# Designing a minibinder for a MarR family regulator

The target is a MarR family transcriptional regulator from Hyphomicrobiales.

Target sequence: MAQASVDRFGFLLSDVARLYRAAFEREIAKSGLGVTPGEARALVRIAAINGMRQSEIAVALGIEPMTLSRYVDGLEKAGLVERQADPRDGRAKCVSTTEKAEDVLAAILAHADDLVTRLQANLAESDRQALNRALKTMRDNLARL

Starting binder: MSYYERYIKRRVRRARESGGPFSEDDIYLEKRKRYRNYSPKTRAFLAEQFIQALREADLTDEERRLAIAKIRALRNADDDE

This is the structural model for those sequences.
Amino acid sequence: MAQASVDRFGFLLSDVARLYRAAFEREIAKSGLGVTPGEARALVRIAAINGMRQSEIAVALGIEPMTLSRYVDGLEKAGLVERQADPRDGRAKCVSTTEKAEDVLAAILAHADDLVTRLQANLAESDRQALNRALKTMRDNLARL
Amino acid sequence: MSYYERYIKRRVRRARESGGPFSEDDIYLEKRKRYRNYSPKTRAFLAEQFIQALREADLTDEERRLAIAKIRALRNADDDE
């Protein structure tokens, strides 16, 4: 029964996610980009919707507000992001990327894309596309629970 | 559209608005300073994306040829240092 246990869908999903994250973190650590893996993930999220409130970024990443604040501090010191007061609520801070972040982001995403290509080796193109659609559907289903 | 596609479009637009041709020398100097600490793998990824964006950009054949040559030289020079 041990073999069936490790191949259940939930365990496979968890194992793939953990192994992917560990591989991504190793690639970022070796990249020379001067950002931590956490800072890299935060930077990608910030860039997706510039001007997002810091609290919303923390929710989107699934991390504590203080942890995100430390990542944003590091990114700001590196000149990759800037904070601005929300014009509608001066106590809230919004975060945007700078021009300096452009090739850092391009490099982070290239490392991620390369890793996905290697992860999906030996899959037919139609299977890769079907997998992507299925993951989106499952994410949306989970968001409604 | 990739970051490099947007980057190149913006640079071409600025060059045309200033009345001059697109110049690869400005890109070379800027990127050399930025890339000095990047790993060879990271630089290769960026060079590939840059070259792809240059192939798709609204450039003359001469502008494109010179810019691609510069990006390839930038990658090789940093590897030697």

Every structure and binding effect described here is a computational prediction, not a measurement.

## Design 1

Y3L, N37Y, Y38L and F45T are predicted to diminish binding sharply relative to the parent sequence (the best so far, here the starting binder). Three aromatic contacts are at stake: binder Tyr3 with target Leu105 and Leu109, Tyr38 with target Leu33, and Phe45 with target Ala110, His111 and Asp114. Smaller side chains may cover these surfaces poorly, but no reliable complex emerges to single out a cause.

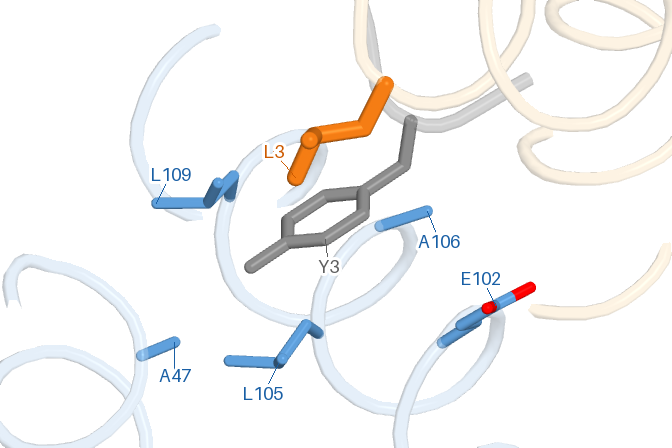
Y3L is overlaid on the parent pose near target Leu105 and Leu109, with the old side chain gray, the new one orange and target residues blue. Dashes in these pictures mark polar contacts in a single prediction; the discussion ignores those that don't recur across predictions.

## Design 2

Y35F, S39D, F45Y and Q49S leave predicted binding essentially unchanged, and the parent sequence stays. In helix 3, binder Tyr45 retains the phenylalanine's packing and adds a hydrogen bond to target Asp114. Meanwhile, Ser49 loses the glutamine's bond to the backbone of target Ala106, and Asp39 loses one of two bonds to target Ser31. Gains and losses may cancel.

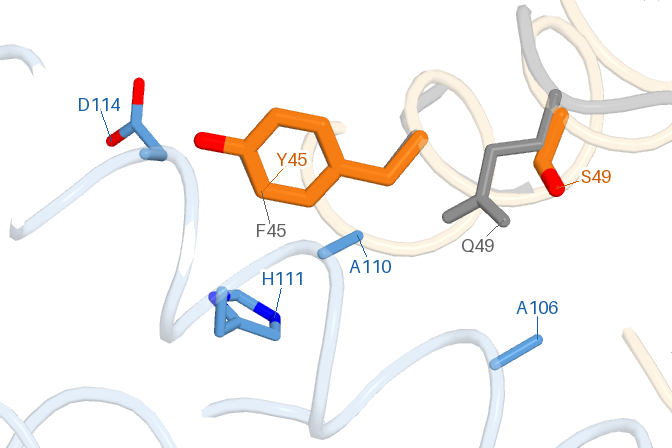
F45Y and Q49S are shown with target Ala106, Ala110, His111 and Asp114.

## Design 3

P21R, N37K, K41L and F45L are computed to be favorable, giving a new parent sequence. Binder Lys41 formed salt bridges with target Glu27 and Asp114 but also lay near the like-charged Arg118. Leu41 gives up both attraction and repulsion while still resting on target His111. Leu45 keeps all of the phenylalanine's partners, so a ring appears unnecessary there. Binder positions 21 and 37 make little or no contact, though no mutation can be credited alone.

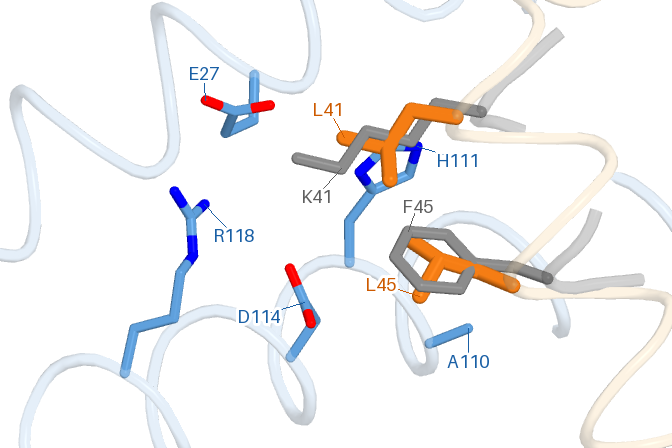
F45L and K41L appear beside target Glu27, Ala110, His111, Asp114 and Arg118.

## Design 4

S39T with L46I is predicted to diminish binding, and the pair is dropped. Binder Thr39 gains a hydrogen bond to the backbone of target Ser31. In helix 3, however, Leu46 touched target Ala106 and Ala107, whereas Ile46 reaches only Ala107. Branching closer to the backbone may fit these small alanines less well, although contacts with target Asp103 also rearrange.

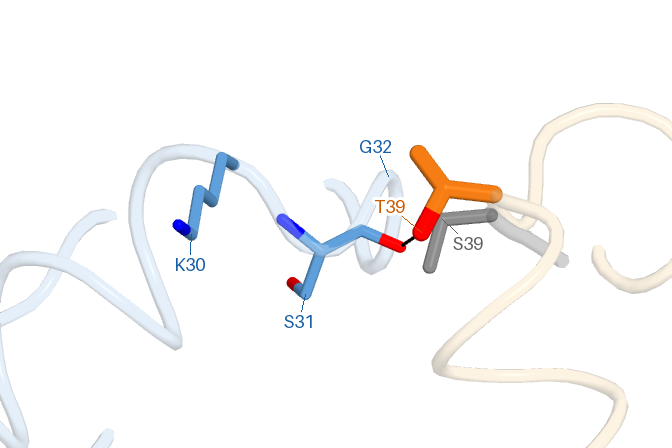
S39T is shown near target Lys30, Ser31 and Gly32.

## Design 5

Y3F, K37E and L45Q together are computed to be strongly unfavorable and are discarded. The binding mode becomes uncertain. Binder position 3 loses its hydroxyl near target Glu102, Asp103 and Ala106, and position 37 reverses charge beside target Gly32. Gln45 puts a polar amide where leucine lay against target Ala110, plausibly weakening a hydrophobic contact.

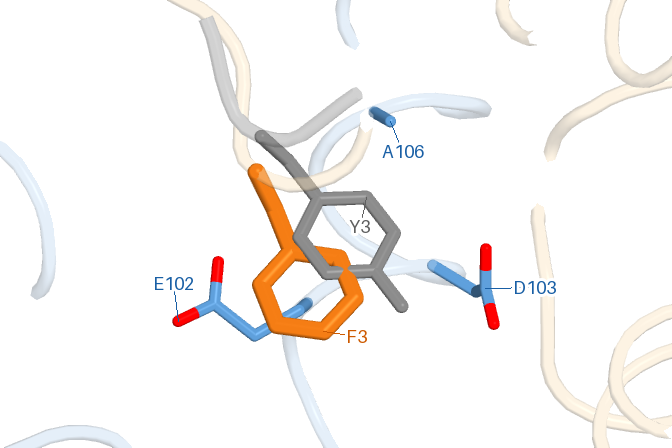
Y3F is overlaid on the parent pose near target Glu102, Asp103 and Ala106.

## Design 6

Y3W and E30R are predicted to boost binding, and both are carried forward. The binder shifts on the target. In helix 1, Tyr3 lay against target Glu102, Asp103 and Ala106, while Trp3 covers Leu105, Ala106 and Leu109, a nonpolar patch well suited to a broad indole ring. Binder Tyr4 gains hydrogen bonds to the backbone of target Ala106 and Ala110, though two salt bridges elsewhere disappear. Arg30 has no stable contact but could contribute by making the binder more positive toward this acidic site.

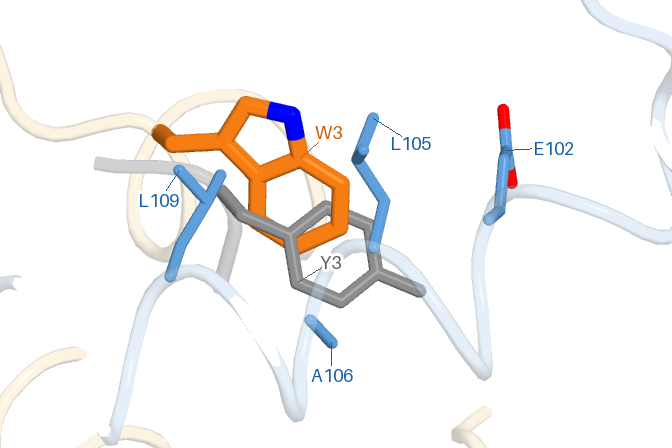
Y3W is shown with target Glu102, Leu105, Ala106 and Leu109, with the old binder overlaid on the new pose.

## Design 7

With Y7Q, R11V, K37R and L41V, the computed effect is highly unfavorable, so the parent sequence stands. Binder Tyr7 and Arg11 both engaged target Glu102, and Leu41 met target His111. The shorter valine may fall short of that histidine, and valines also suit helices less well. Without a dependable pose, these remain conjectures.

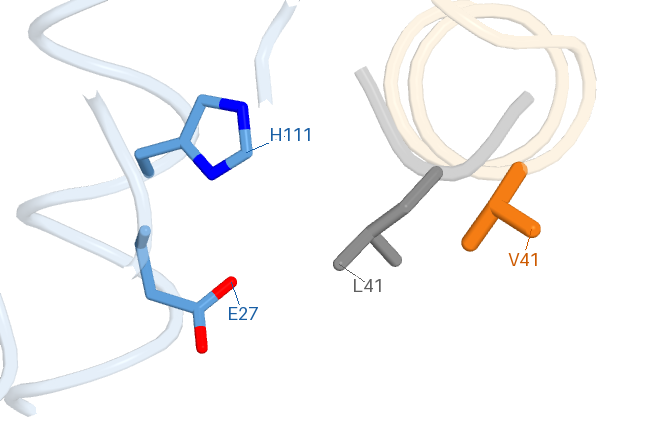
L41V is overlaid on the parent pose beside target Glu27 and His111.

## Design 8

R14H, Y28K, R34E and Y38N are predicted to diminish binding greatly and are rejected. The model cannot place this binder with confidence. Binder Arg14 had paired with target Glu99, Tyr28 lay on target Asp103, and loop residue Tyr38 covered target Leu33 and Ala107. Asparagine offers little of that nonpolar surface. Glu34, replacing an arginine against target Val104, may also be repelled by neighboring Asp103.

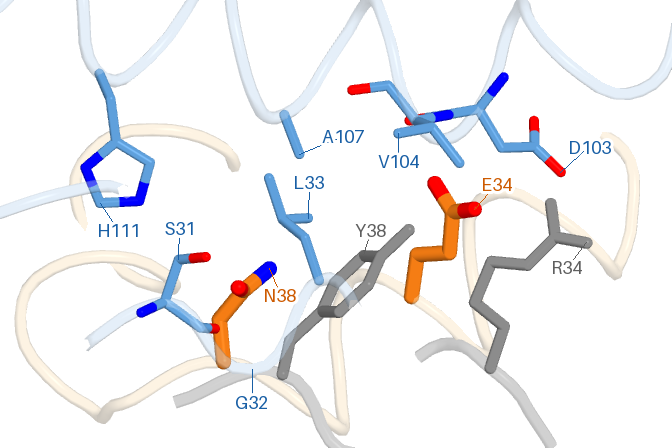
Y38N and R34E are overlaid on the parent pose near target Leu33, Asp103, Val104 and Ala107.

## Design 9

The combination K31T, T42S and F50M is computed to be very unfavorable and is set aside, with no trustworthy pose. In the parent sequence, binder Thr42 hydrogen-bonds to target His111 and the Ser31 backbone while also packing against the histidine. Serine keeps the hydroxyl but lacks the methyl. Binder Lys31 and Phe50 touched target Asp103 and Ala106, respectively, so any of the three mutations could matter.

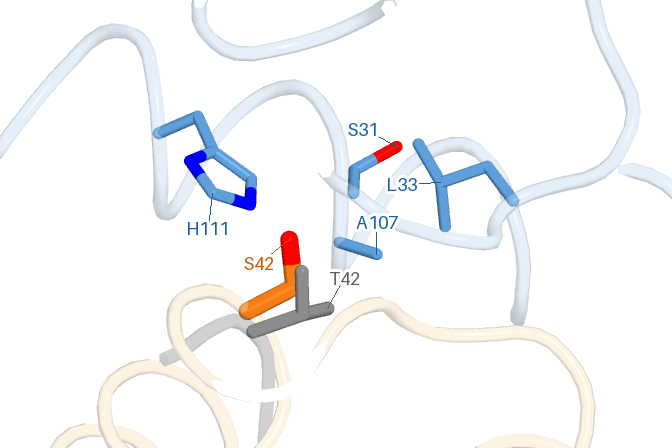
T42S is overlaid on the parent pose among target Ser31, Leu33, Ala107 and His111.

## Design 10

D80P is computed to be neutral and is not retained. Neither residue at this position in the binder's tail holds onto the target. Binder Ser39 loses a hydrogen bond to target Ser31 without evident cost.

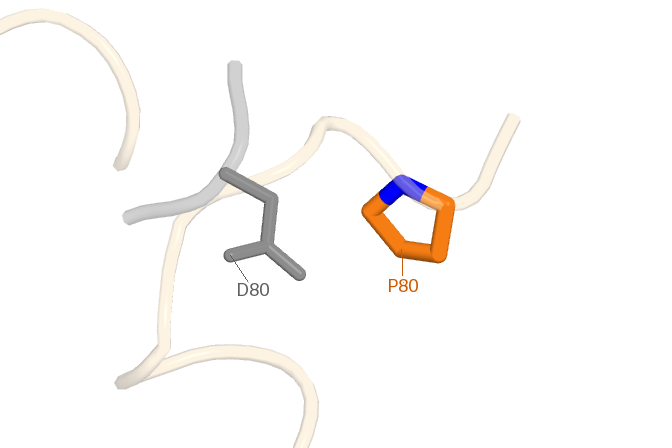
D80P is shown with no target residue close enough to draw.

## Design 11

R10M makes little difference to predicted binding, leaving the parent sequence in place. Binder Arg10 loses its salt bridge to target Glu102, and the bridges from Arg11 to target Glu102 and Arg14 to target Glu99 also vanish. These helix 1 ion pairs seem to add little, perhaps because water competes well for the charges.

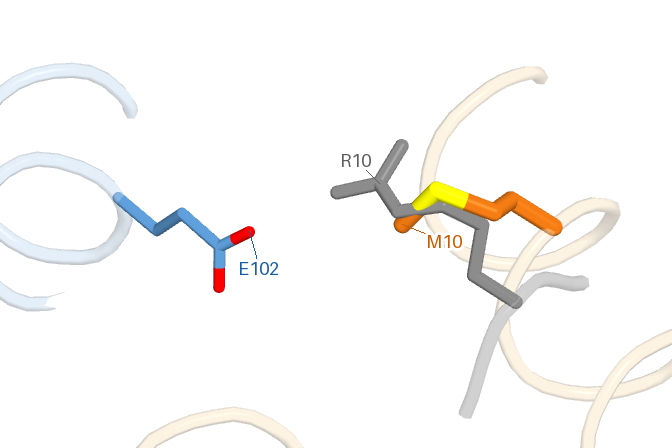
R10M is shown beside target Glu102.

## Design 12

R11Q is predicted to boost binding and joins the parent sequence. Binder Arg11 had a salt bridge to target Glu102, whereas Gln11 makes no lasting contact. In helix 2, binder Tyr28 now hydrogen-bonds to Glu102 and Leu29 settles against target Glu102 and Asp103, while binder Phe50 leaves target Ala106. Removing one of several clustered arginines may let the binder seat better.

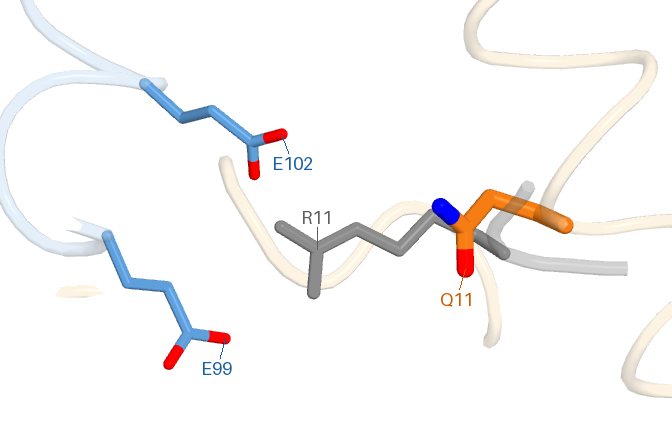
R11Q is shown near target Glu99 and Glu102.

## Design 13

K33R is computed to be unfavorable and is left behind. Neither side chain at this helix 2 position steadily touches the target. Adjacent binder Arg32 nevertheless loses hydrogen bonds to the backbone of target Glu99 and Lys100, and binder Leu29 leaves target Glu102. The effect appears indirect.

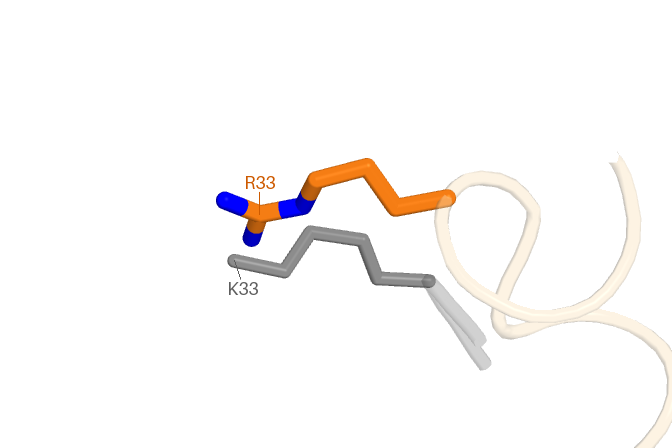
K33R is shown without any target residue in drawing range.

## Design 14

A67G is predicted to diminish binding markedly, so alanine stays. This position in binder helix 4 has no persistent target contact, and the loss of one hydrogen bond, from binder Tyr28 to target Glu102, hardly explains the size of the effect. Glycine's flexibility may destabilize the helix and the fold supporting the interface.

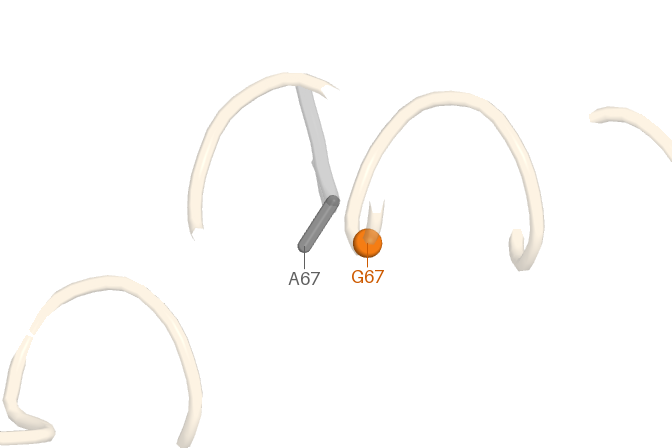
A67G is shown with no target residue nearby.

## Design 15

Y7H, R32K and L46Y are computed to be strongly unfavorable and are not kept. No convincing complex is found. Binder Tyr7 only grazed target Glu102, but Arg32 bonded to the backbone of target Glu99 and Lys100 and paired with Asp103, a network lysine may struggle to reproduce. Tyr46 may be too bulky for leucine's place against target Ala106 and Ala107.

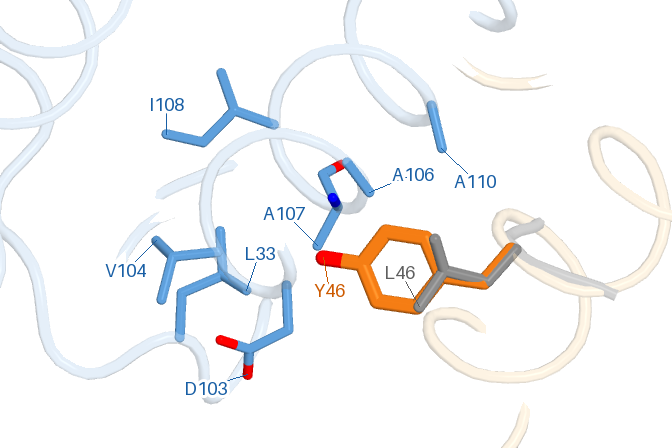
L46Y is overlaid on the parent pose near target Leu33, Val104, Ala106, Ala107 and Ala110.

## Design 16

Q49K, Q52K and A57G are predicted to boost binding and enter the parent sequence. Binder Gln49 touched target Ala110 and hydrogen-bonded to Asp113. Lys49 lays its aliphatic stem against both and forms a salt bridge with Asp113, a plausible source of the gain. Binder Lys52 and loop residue Gly57 make no regular contact, but their contributions are not isolated. Elsewhere, binder Tyr7 gains contacts with target Glu102 and Asp103 as Tyr28 and Leu29 release Glu102.

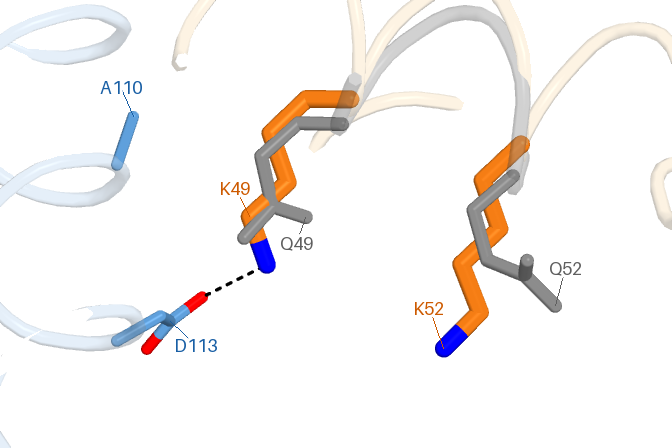
Q49K and Q52K are shown with target Ala110 and Asp113.

## Design 17

For W3F, Y7E and Y38R, the computed result is highly unfavorable, and the parent sequence is retained. Binder Phe3 still meets target Leu105, Ala106 and Leu109, and Arg38 still touches target Leu33, though each offers less nonpolar surface. Glu7 loses the tyrosine's hydrogen bond to target Asp103 and brings a negative charge close to Glu102. That repulsion is a likely contributor.

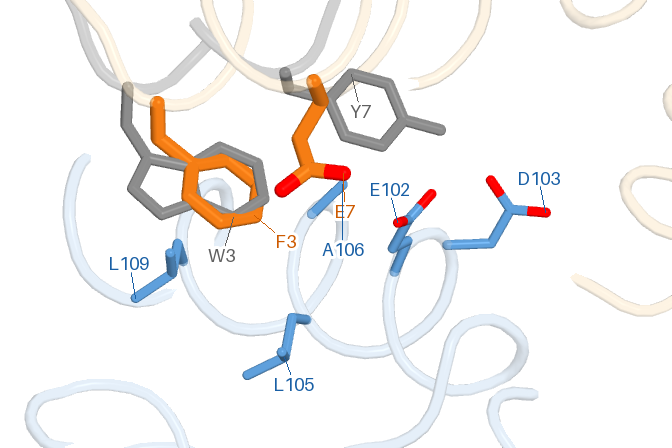
W3F and Y7E are shown with target Glu102, Asp103, Leu105, Ala106 and Leu109.

## What the predictions favor

Design 16 is the best overall, with a confidently modelled interface and far better predicted binding than the start. It carries Y3W, R11Q, P21R, E30R, N37K, K41L, F45L, Q49K, Q52K and A57G.

Final binder: MSWYERYIKRQVRRARESGGRFSEDDIYLRKRKRYRKYSPLTRALLAEKFIKALREGDLTDEERRLAIAKIRALRNADDDE

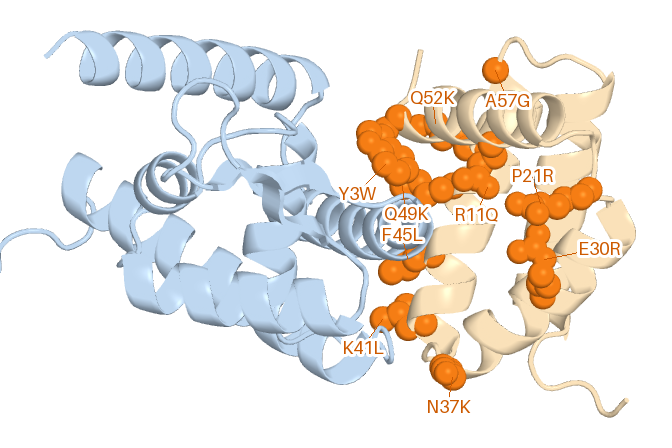
The final complex shows the target in pale blue, the binder in pale orange and the mutated side chains as orange spheres.

The predictions favor nonpolar coverage of the target helix from Leu105 to His111, although most individual preferences are inferred from grouped mutations. Binder Trp3 covers target Leu105, Ala106 and Leu109, while binder leucines 41, 45 and 46 lie against His111, Ala110 and Ala107. Beside them, binder Tyr38 covers target Leu33, Ser39 and Thr42 hydrogen-bond to the backbone of target Ser31, and Tyr4 bonds to that of target Ala106 and Ala110.

The target's acidic residues suit hydrogen-bond donors and positive charges: binder Tyr7, Lys31 and Arg34 at Asp103, and binder Lys49 at Asp113. More salt bridges are not necessarily better, since binder Arg10 appears dispensable and glutamine, which bonds to target Glu102 in the final model, outperforms arginine at position 11.

The predictions argue against acidic side chains facing target Glu102 and Asp103, small polar replacements at binder positions 38 and 45, and reshaping Leu46. Away from the interface, they favor keeping binder Lys33 and avoiding glycine at position 67 in helix 4.